Designing a minibinder for a Daejeonella O-methyltransferase

A tryptophan stood out at this site on the O-methyltransferase from Daejeonella sp., sitting near the end of a largely hydrophobic stretch of helix. The starting design was a three-helix minibinder of 94 residues. Its structures, and whether each swap helped, hurt or left binding alone, were computed rather than measured.

Target: MYLFLLAIACQHLISNVSQLISQISNLQTIFKPMFNLSMAMNFLKHWSKAKNRHGIHSPFVYRLLDEVIYDFHAKKVYQEIEQLRNNLRQDECWIINAETVALYHVAKNVSTPAKLAQLLYRLVADLNPRTIIELGTSPGITTAYLAKAAPGARHVSIMENSGALTIAKENLQKLNIYNTELLSGNVDELLPILFEGISELDFILIDGKHSSESILNYFKSCLPKMSNHSMMVFEDIYRNREMRSAWQEIKSNPEVSVTIDLFWIGLVFVRRAQSKEDFKIRF

Starting binder: RDEEDREQDRRFYLILASFVVAFVSSMEDIFERLKKSDKETRKELLERAREELEFYEEALEIVEDLELNEKQREVLEVMKMVFREAERILEENQ

The two are predicted to dock like this:
Amino acid sequence: MYLFLLAIACQHLISNVSQLISQISNLQTIFKPMFNLSMAMNFLKHWSKAKNRHGIHSPFVYRLLDEVIYDFHAKKVYQEIEQLRNNLRQDECWIINAETVALYHVAKNVSTPAKLAQLLYRLVADLNPRTIIELGTSPGITTAYLAKAAPGARHVSIMENSGALTIAKENLQKLNIYNTELLSGNVDELLPILFEGISELDFILIDGKHSSESILNYFKSCLPKMSNHSMMVFEDIYRNREMRSAWQEIKSNPEVSVTIDLFWIGLVFVRRAQSKEDFKIRF
Amino acid sequence: RDEEDREQDRRFYLILASFVVAFVSSMEDIFERLKKSDKETRKELLERAREELEFYEEALEIVEDLELNEKQREVLEVMKMVFREAERILEENQ
Repeated sequence: MYLFLLAIACQHLISNVSQLISQISNLQTIFKPMFNLSMAMNFLKHWSKAKNRHGIHSPFVYRLLDEVIYDFHAKKVYQEIEQLRNNLRQDECWIINAETVALYHVAKNVSTPAKLAQLLYRLVADLNPRTIIELGTSPGITTAYLAKAAPGARHVSIMENSGALTIAKENLQKLNIYNTELLSGNVDELLPILFEGISELDFILIDGKHSSESILNYFKSCLPKMSNHSMMVFEDIYRNREMRSAWQEIKSNPEVSVTIDLFWIGLVFVRRAQSKEDFKIRF
Repeated sequence: RDEEDREQDRRFYLILASFVVAFVSSMEDIFERLKKSDKETRKELLERAREELEFYEEALEIVEDLELNEKQREVLEVMKMVFREAERILEENQ
């Protein structure tokens, strides 16, 4: 193994070399699906232009940053859900059928990191929505966070297939969550049906597993159902060139008033009293 | 408030360090392959190395313009040392 450049890096770091190597390995493992040099450059560019709460003059955005987004206090609900996530990771038995194997790989490789899922919990708890639509994913960890954040809301989670639905249902039951409506099927077919049953969509989470074209279509179909109290959340907005372009198109939409770009996710609001303004925020 | 700032600082530090490790891994792979390559493959590898070095240099320029704490500045100095050594190795393989 040729470690010449790594040896230089290690020699000039302080006495915590093994700690640094461990921390770097953990970061690359957690972010491996999303992390490459191009993504890291986009992150540095975002960080250089982004603000924390000290440069924010919008009372709405400032409050959200100060009280919700930057609330890094540990919460008991986080520990309960993360224990389940860890148990799922330790269950690495070989799975016989292809559907189960695919779900296992999805759970292991594409689950929303704890920090982002906990942010979603805080956003939902603060919003106190009556309706939640989630484009969910096995094994239902993010679903659990949303359900715990607003247990009184009508929460519909659309899973990618019936196997994912079964796994998510089992995990939700382990967390004593029984009232989340789990659906599987084509999102383009299910969303119009769901919209017939609601007058107002308070919260929607759109994960990053859909094409940028599909995400733009979902965005446009949700707009007529949104209000001053509504929030849309888009995951993986810097995933590739197509998604970055879709994010710009979303921000430019005249019905969108405020956006908050946290690099990893984007928040979209249609507040009528707010001036149209886009915020880049360090997270 | 102080915990919030420390968490952001810690996260940024880890991102910078990860950038260094990713670059080092990529460049060492290229340099190891140069030792075993014919003339045509060698030309392609050198071009790839040059492009990655330029990409890394752009990242250095961005980071140098940022307000950094002591640990983050230490990573920046490591980034600079890695850049200079990779540049030297690339020149030796012309």

Each mutant was made from and compared with the reference, meaning the best design so far. Swapped positions always belong to the binder.

The first mutant was R11E/F31M/E32P, all in helix 1. R11 lay against the like-charged target K115, while the other two had no steady partner. Predicted binding was about unchanged. E11 formed a salt bridge with K115, and M31 and P32 reached target Y2, but binder E28 lost its packing against target L5.

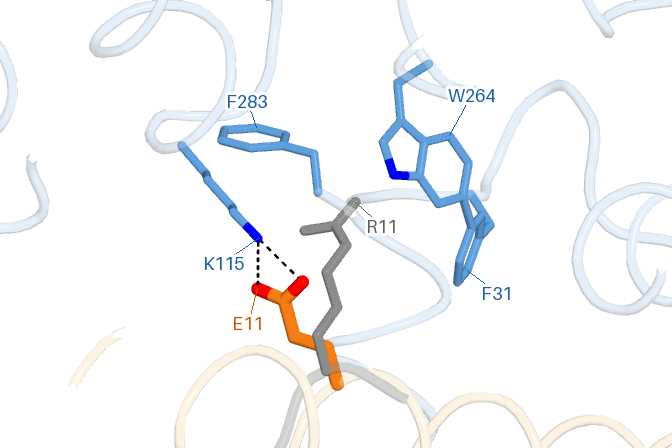
R11E near target K115, W264 and F283, with the old side chain gray, the new one orange and target residues blue. Dashes in these pictures mark polar contacts in a single prediction; the text follows the consensus of the predictions, so the two can differ.

E28D/E58M/E85V replaced a glutamate in each helix. E28 had hydrogen-bonded to the backbone of target F4 and L5, E58 had touched target M41 and paired with K45, and E85 had rested on target F4, L5 and I8. The predicted loss was large. No reliable complex emerged, so the cause could not be located.

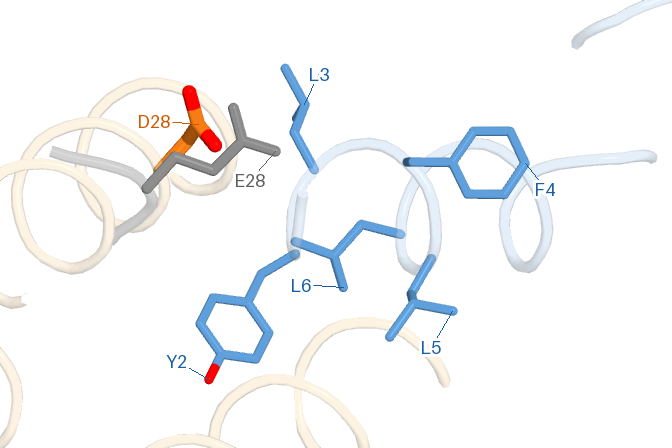
E28D beside target Y2, L3, F4 and L5.

In R1K/I62V/M81Q, the old residues touched target R53, L44 and K45, and H12, respectively. This was a poorer predicted binder, with no dependable placement. A smaller valine and a more polar glutamine may have weakened hydrophobic packing.

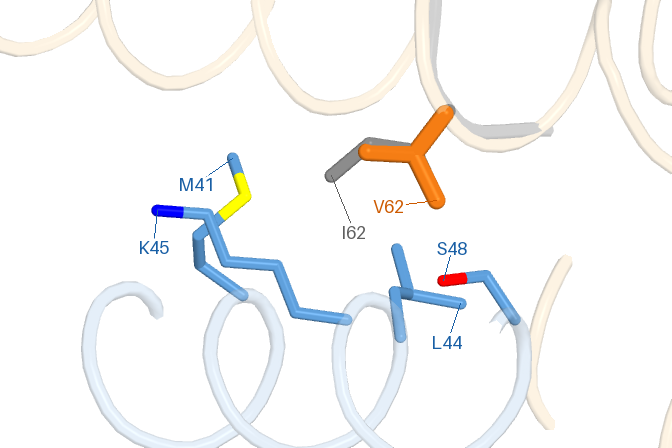
I62V near target M41, L44, K45 and S48.

A17V/F19L/E28K altered helix 1 where A17 met target I24, F19 met target L37 and A40, and E28 held the target's N-terminus. Predicted binding stayed level. V17 added target L13 and L20, L19 touched A40 and L44, and K28 kept only Y2. The backbone hydrogen bonds of E28 were apparently dispensable, or compensated here.

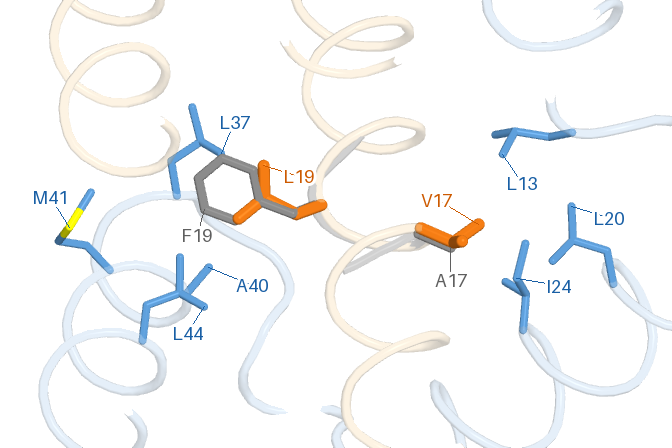
F19L and A17V among target L13, L20, I24, A40 and L44.

F19M/E28Q/E58M revisited two of those positions, along with the partner of target K45. A predicted loss followed, and the binding geometry was uncertain. Since F19 and E28 had tolerated other swaps, suspicion fell on removing the E58 salt bridge.

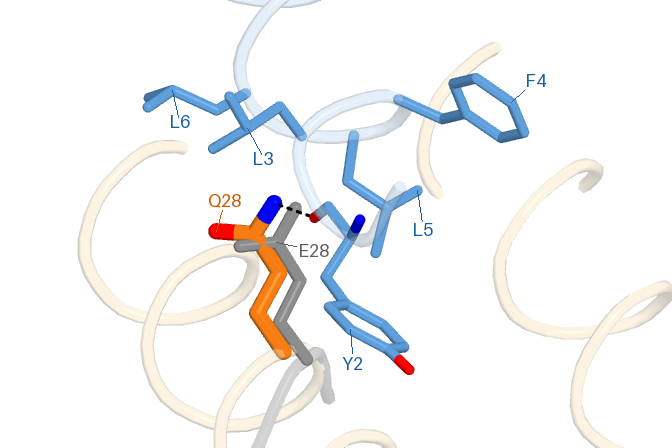
E28Q beside target Y2, L3, F4 and L5.

V78T/E85Q/A86E made helix 3 substitutions where V78 met target A9 and L13, E85 met F4, L5 and I8, and A86 grazed L5. There was no clear predicted gain or loss. None of the new residues held a steady contact, but the binder shifted and picked up contacts with target W47, M41 and C10, perhaps in compensation.

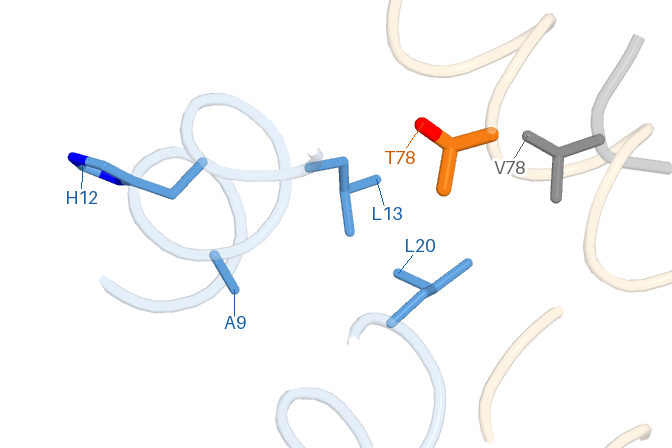
V78T near target A9, H12 and L13.

E58W/V78R/E85V changed residues facing target M41 and K45, A9 and L13, and the F4 patch. It was a much poorer predicted binder and could not be placed reliably. Losing the salt bridge and putting arginine against a hydrophobic surface were both plausible causes.

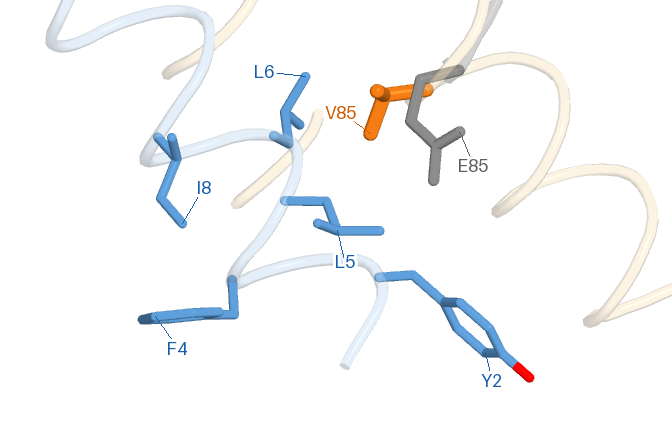
E85V near target F4, L5 and I8.

Next came Q8R/L14K/A22G. Q8 had hydrogen-bonded to target Y70 and the R282 backbone, L14 had touched target Q23 and L27, and A22 had brushed target F35 and L37. Predicted binding was similar. R8 packed against Y70 and R282 without those bonds, and K14 had no steady contact. A new salt bridge from binder E7 to target K115 may have offset this.

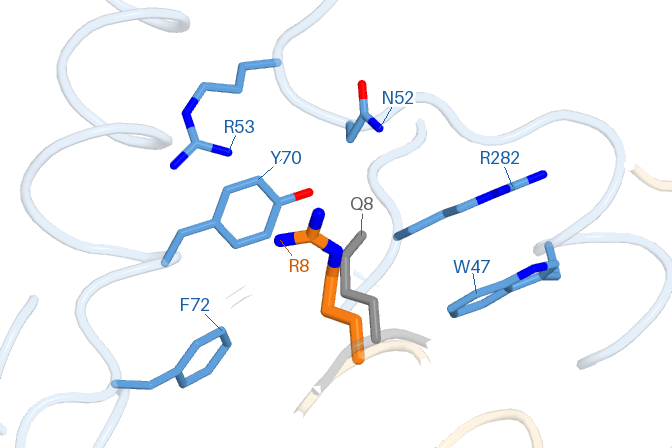
Q8R among target W47, R53, Y70 and R282.

F55Y/L66T/E85M replaced side chains lying on target L37 and M41, on S48, and on the F4 patch. The result was a predicted loss. With no trustworthy complex, there were no contacts to explain it.

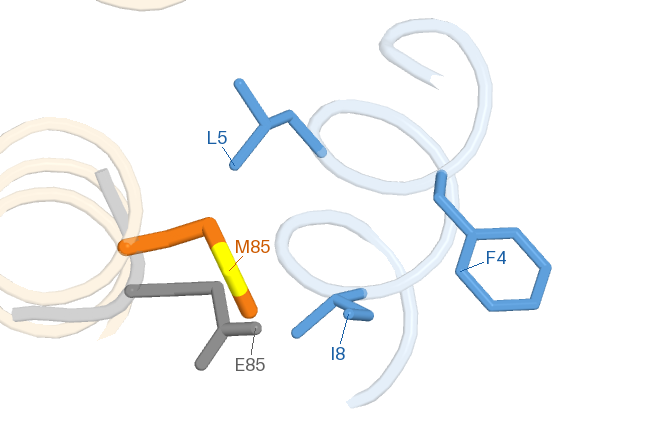
E85M beside target F4, L5 and I8.

In R11Q/F12D/A17R, R11 had touched target K115, F12 had covered target F43, L44 and W47, and A17 had met target I24. This mutant was a poorer predicted binder. D12 kept W47 and paired with target R282, while Q11 and R17 made only glancing contact. The salt bridge probably did not repay placing charges along a hydrophobic face.

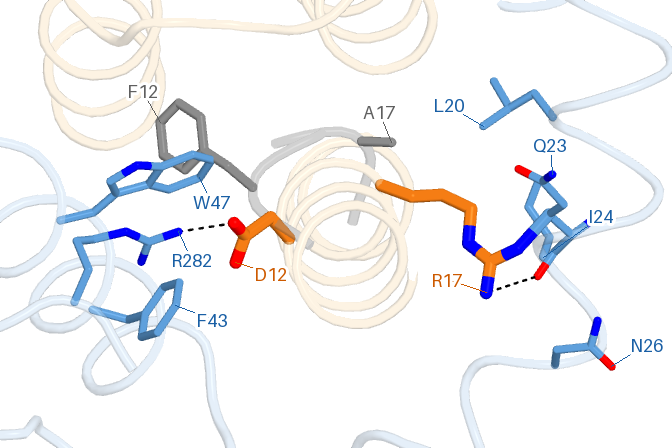
F12D and A17R with target L20, I24, F43, W47 and R282.

E4A/F19P/E52D involved E4, which paired with target R53 and lay on Y70 and F72, plus F19 on target L37 and A40, and E52 at the edge of L37. The predicted loss was large, leaving no convincing pose. Proline lacks the backbone hydrogen a helix needs, making it a likely contributor in the middle of helix 1.

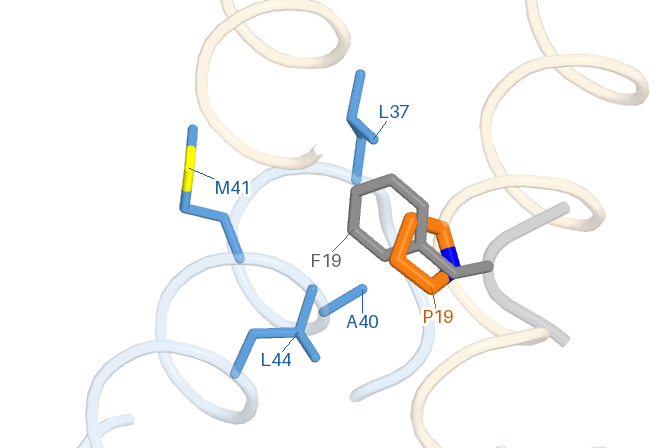
F19P near target L37, A40, M41 and L44.

R1Q/R11E/E58L swapped the arginines beside target R53 and K115 and the glutamate paired with target K45. It was a far poorer predicted binder, with no reliable structure. R11E had been tolerated earlier, which again cast suspicion on position 58.

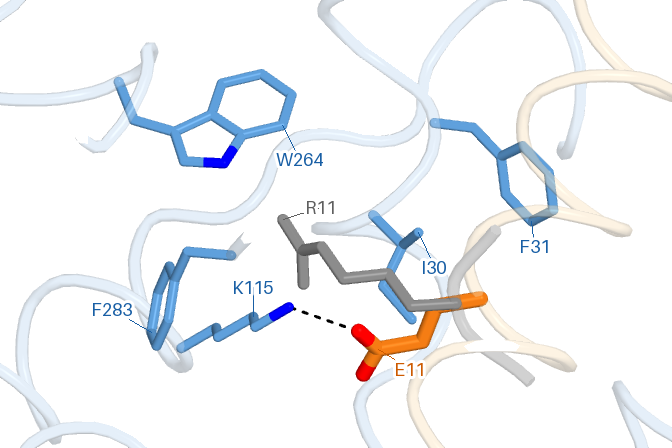
R11E near target K115, W264 and F283.

In F12L/A22N/L66M, F12 had covered target F43, L44 and W47, A22 had skimmed F35 and L37, and L66, in the loop after helix 2, had touched S48. This brought a predicted gain, and all three swaps entered the reference. L12 kept only W47, N22 packed against L37, and M66 spanned L44, W47 and S48. Binder Q8, I15 and F19 also added contacts along that target helix. A smaller residue at 12 and a flexible methionine at 66 may have let the surfaces fit more closely, though no swap was tested alone.

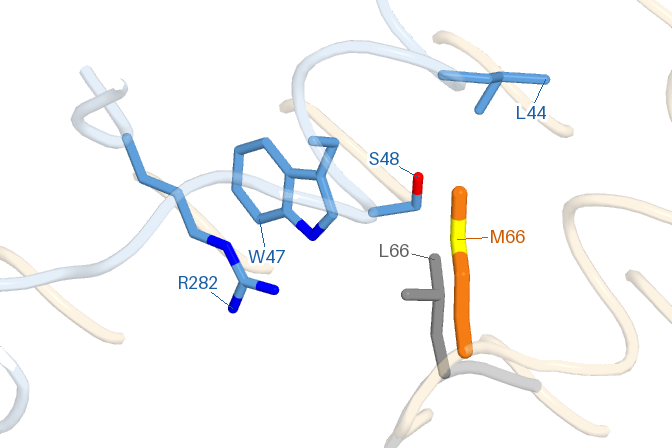
L66M beside target L44, W47 and S48.

R1Y/E4L/E58I was built on this reference, where R1 sat near target R53, and E4 and E58 formed salt bridges with target R53 and K45. A predicted loss resulted. Y1 had no steady partner, L4 still touched target Y70 and F72, and I58 still touched target M41. Both salt bridges vanished, as did the hydrogen bond from binder Q8 to Y70, suggesting that packing alone could not replace them.

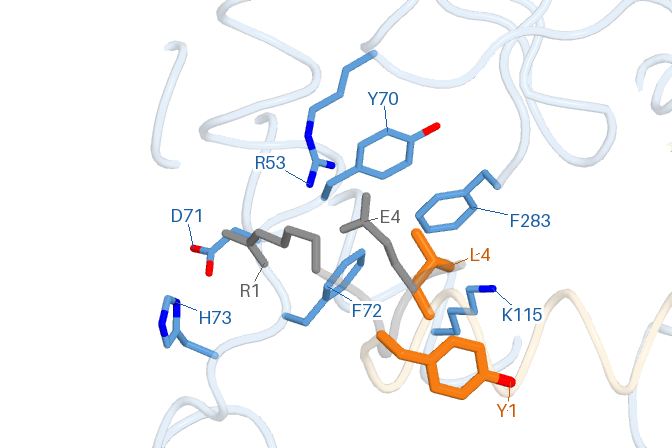
E4L and R1Y near target R53, Y70 and F72.

R1P/E32R/E92R changed the arginine near target R53 and two glutamates without steady partners. Predicted binding held about even. R32 just grazed target Y2 and the others made no lasting contact, as might be expected at the periphery.

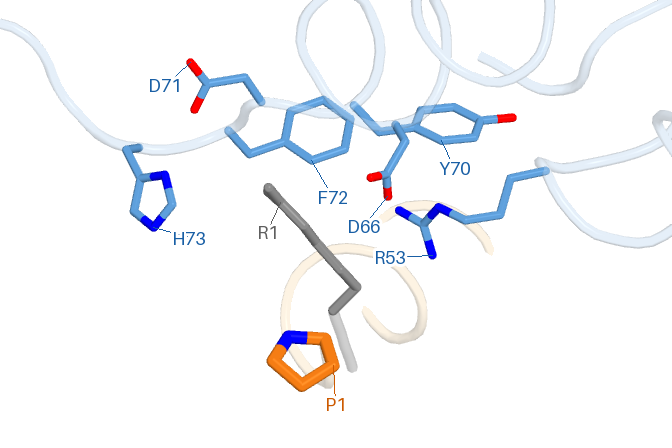
R1P near target R53, Y70 and F72.

In Q8L/I15V/N93F, Q8 had touched target W47 and hydrogen-bonded to Y70 and the R282 backbone, I15 had met target F43 and L44, and N93 had no steady partner. This was a much better predicted binder and became the reference. L8 nestled among target W47, Y70, R282 and F283, V15 kept F43, and F93 stayed unengaged. Leucine plausibly suited that aromatic pocket better than glutamine or arginine, which are costly to bury, but its share of the gain was not isolated.

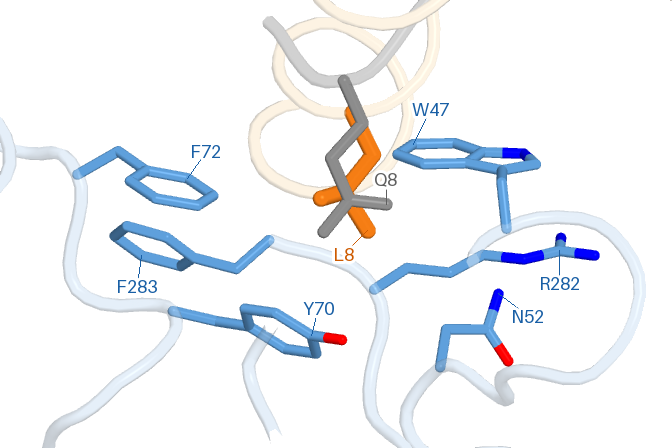
Q8L among target W47, Y70, R282 and F283.

The best design overall carried Q8L/F12L/I15V/A22N/L66M/N93F, with a confidently modelled interface and a large predicted gain over the start.

Final binder: RDEEDRELDRRLYLVLASFVVNFVSSMEDIFERLKKSDKETRKELLERAREELEFYEEALEIVEDMELNEKQREVLEVMKMVFREAERILEEFQ

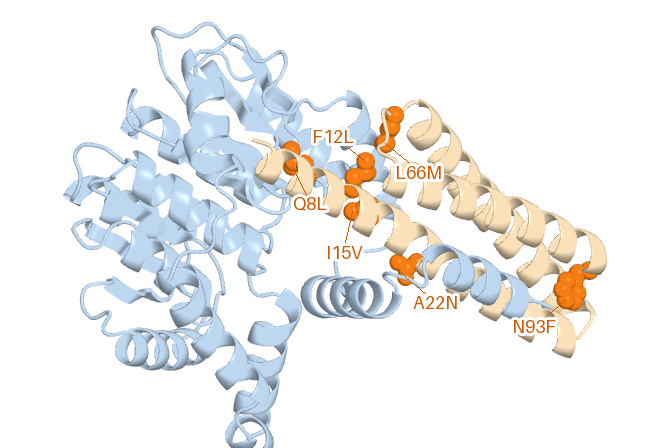
The final complex, with the target pale blue, the binder pale orange and side chains that differ from the start as orange spheres.

The predictions favored medium-sized hydrophobic side chains around target W47, supplied by binder L8, L12 and M66. Binder V15, F19, N22, F55, I62 and V63 extended the packing along target L37 to K45. They also favored keeping binder E58 opposite target K45 and E4 opposite target R53: every mutant that removed either was a poorer predicted binder, though always alongside other swaps. Binder positions 28, 78 and 85, facing the target's N-terminal helix, tolerated some polar replacements. The features to avoid, with the same caution about combined swaps, were proline in the middle of helix 1, charges at 12 and 17, and hydrophobic replacements for the glutamates at 4, 58 and 85.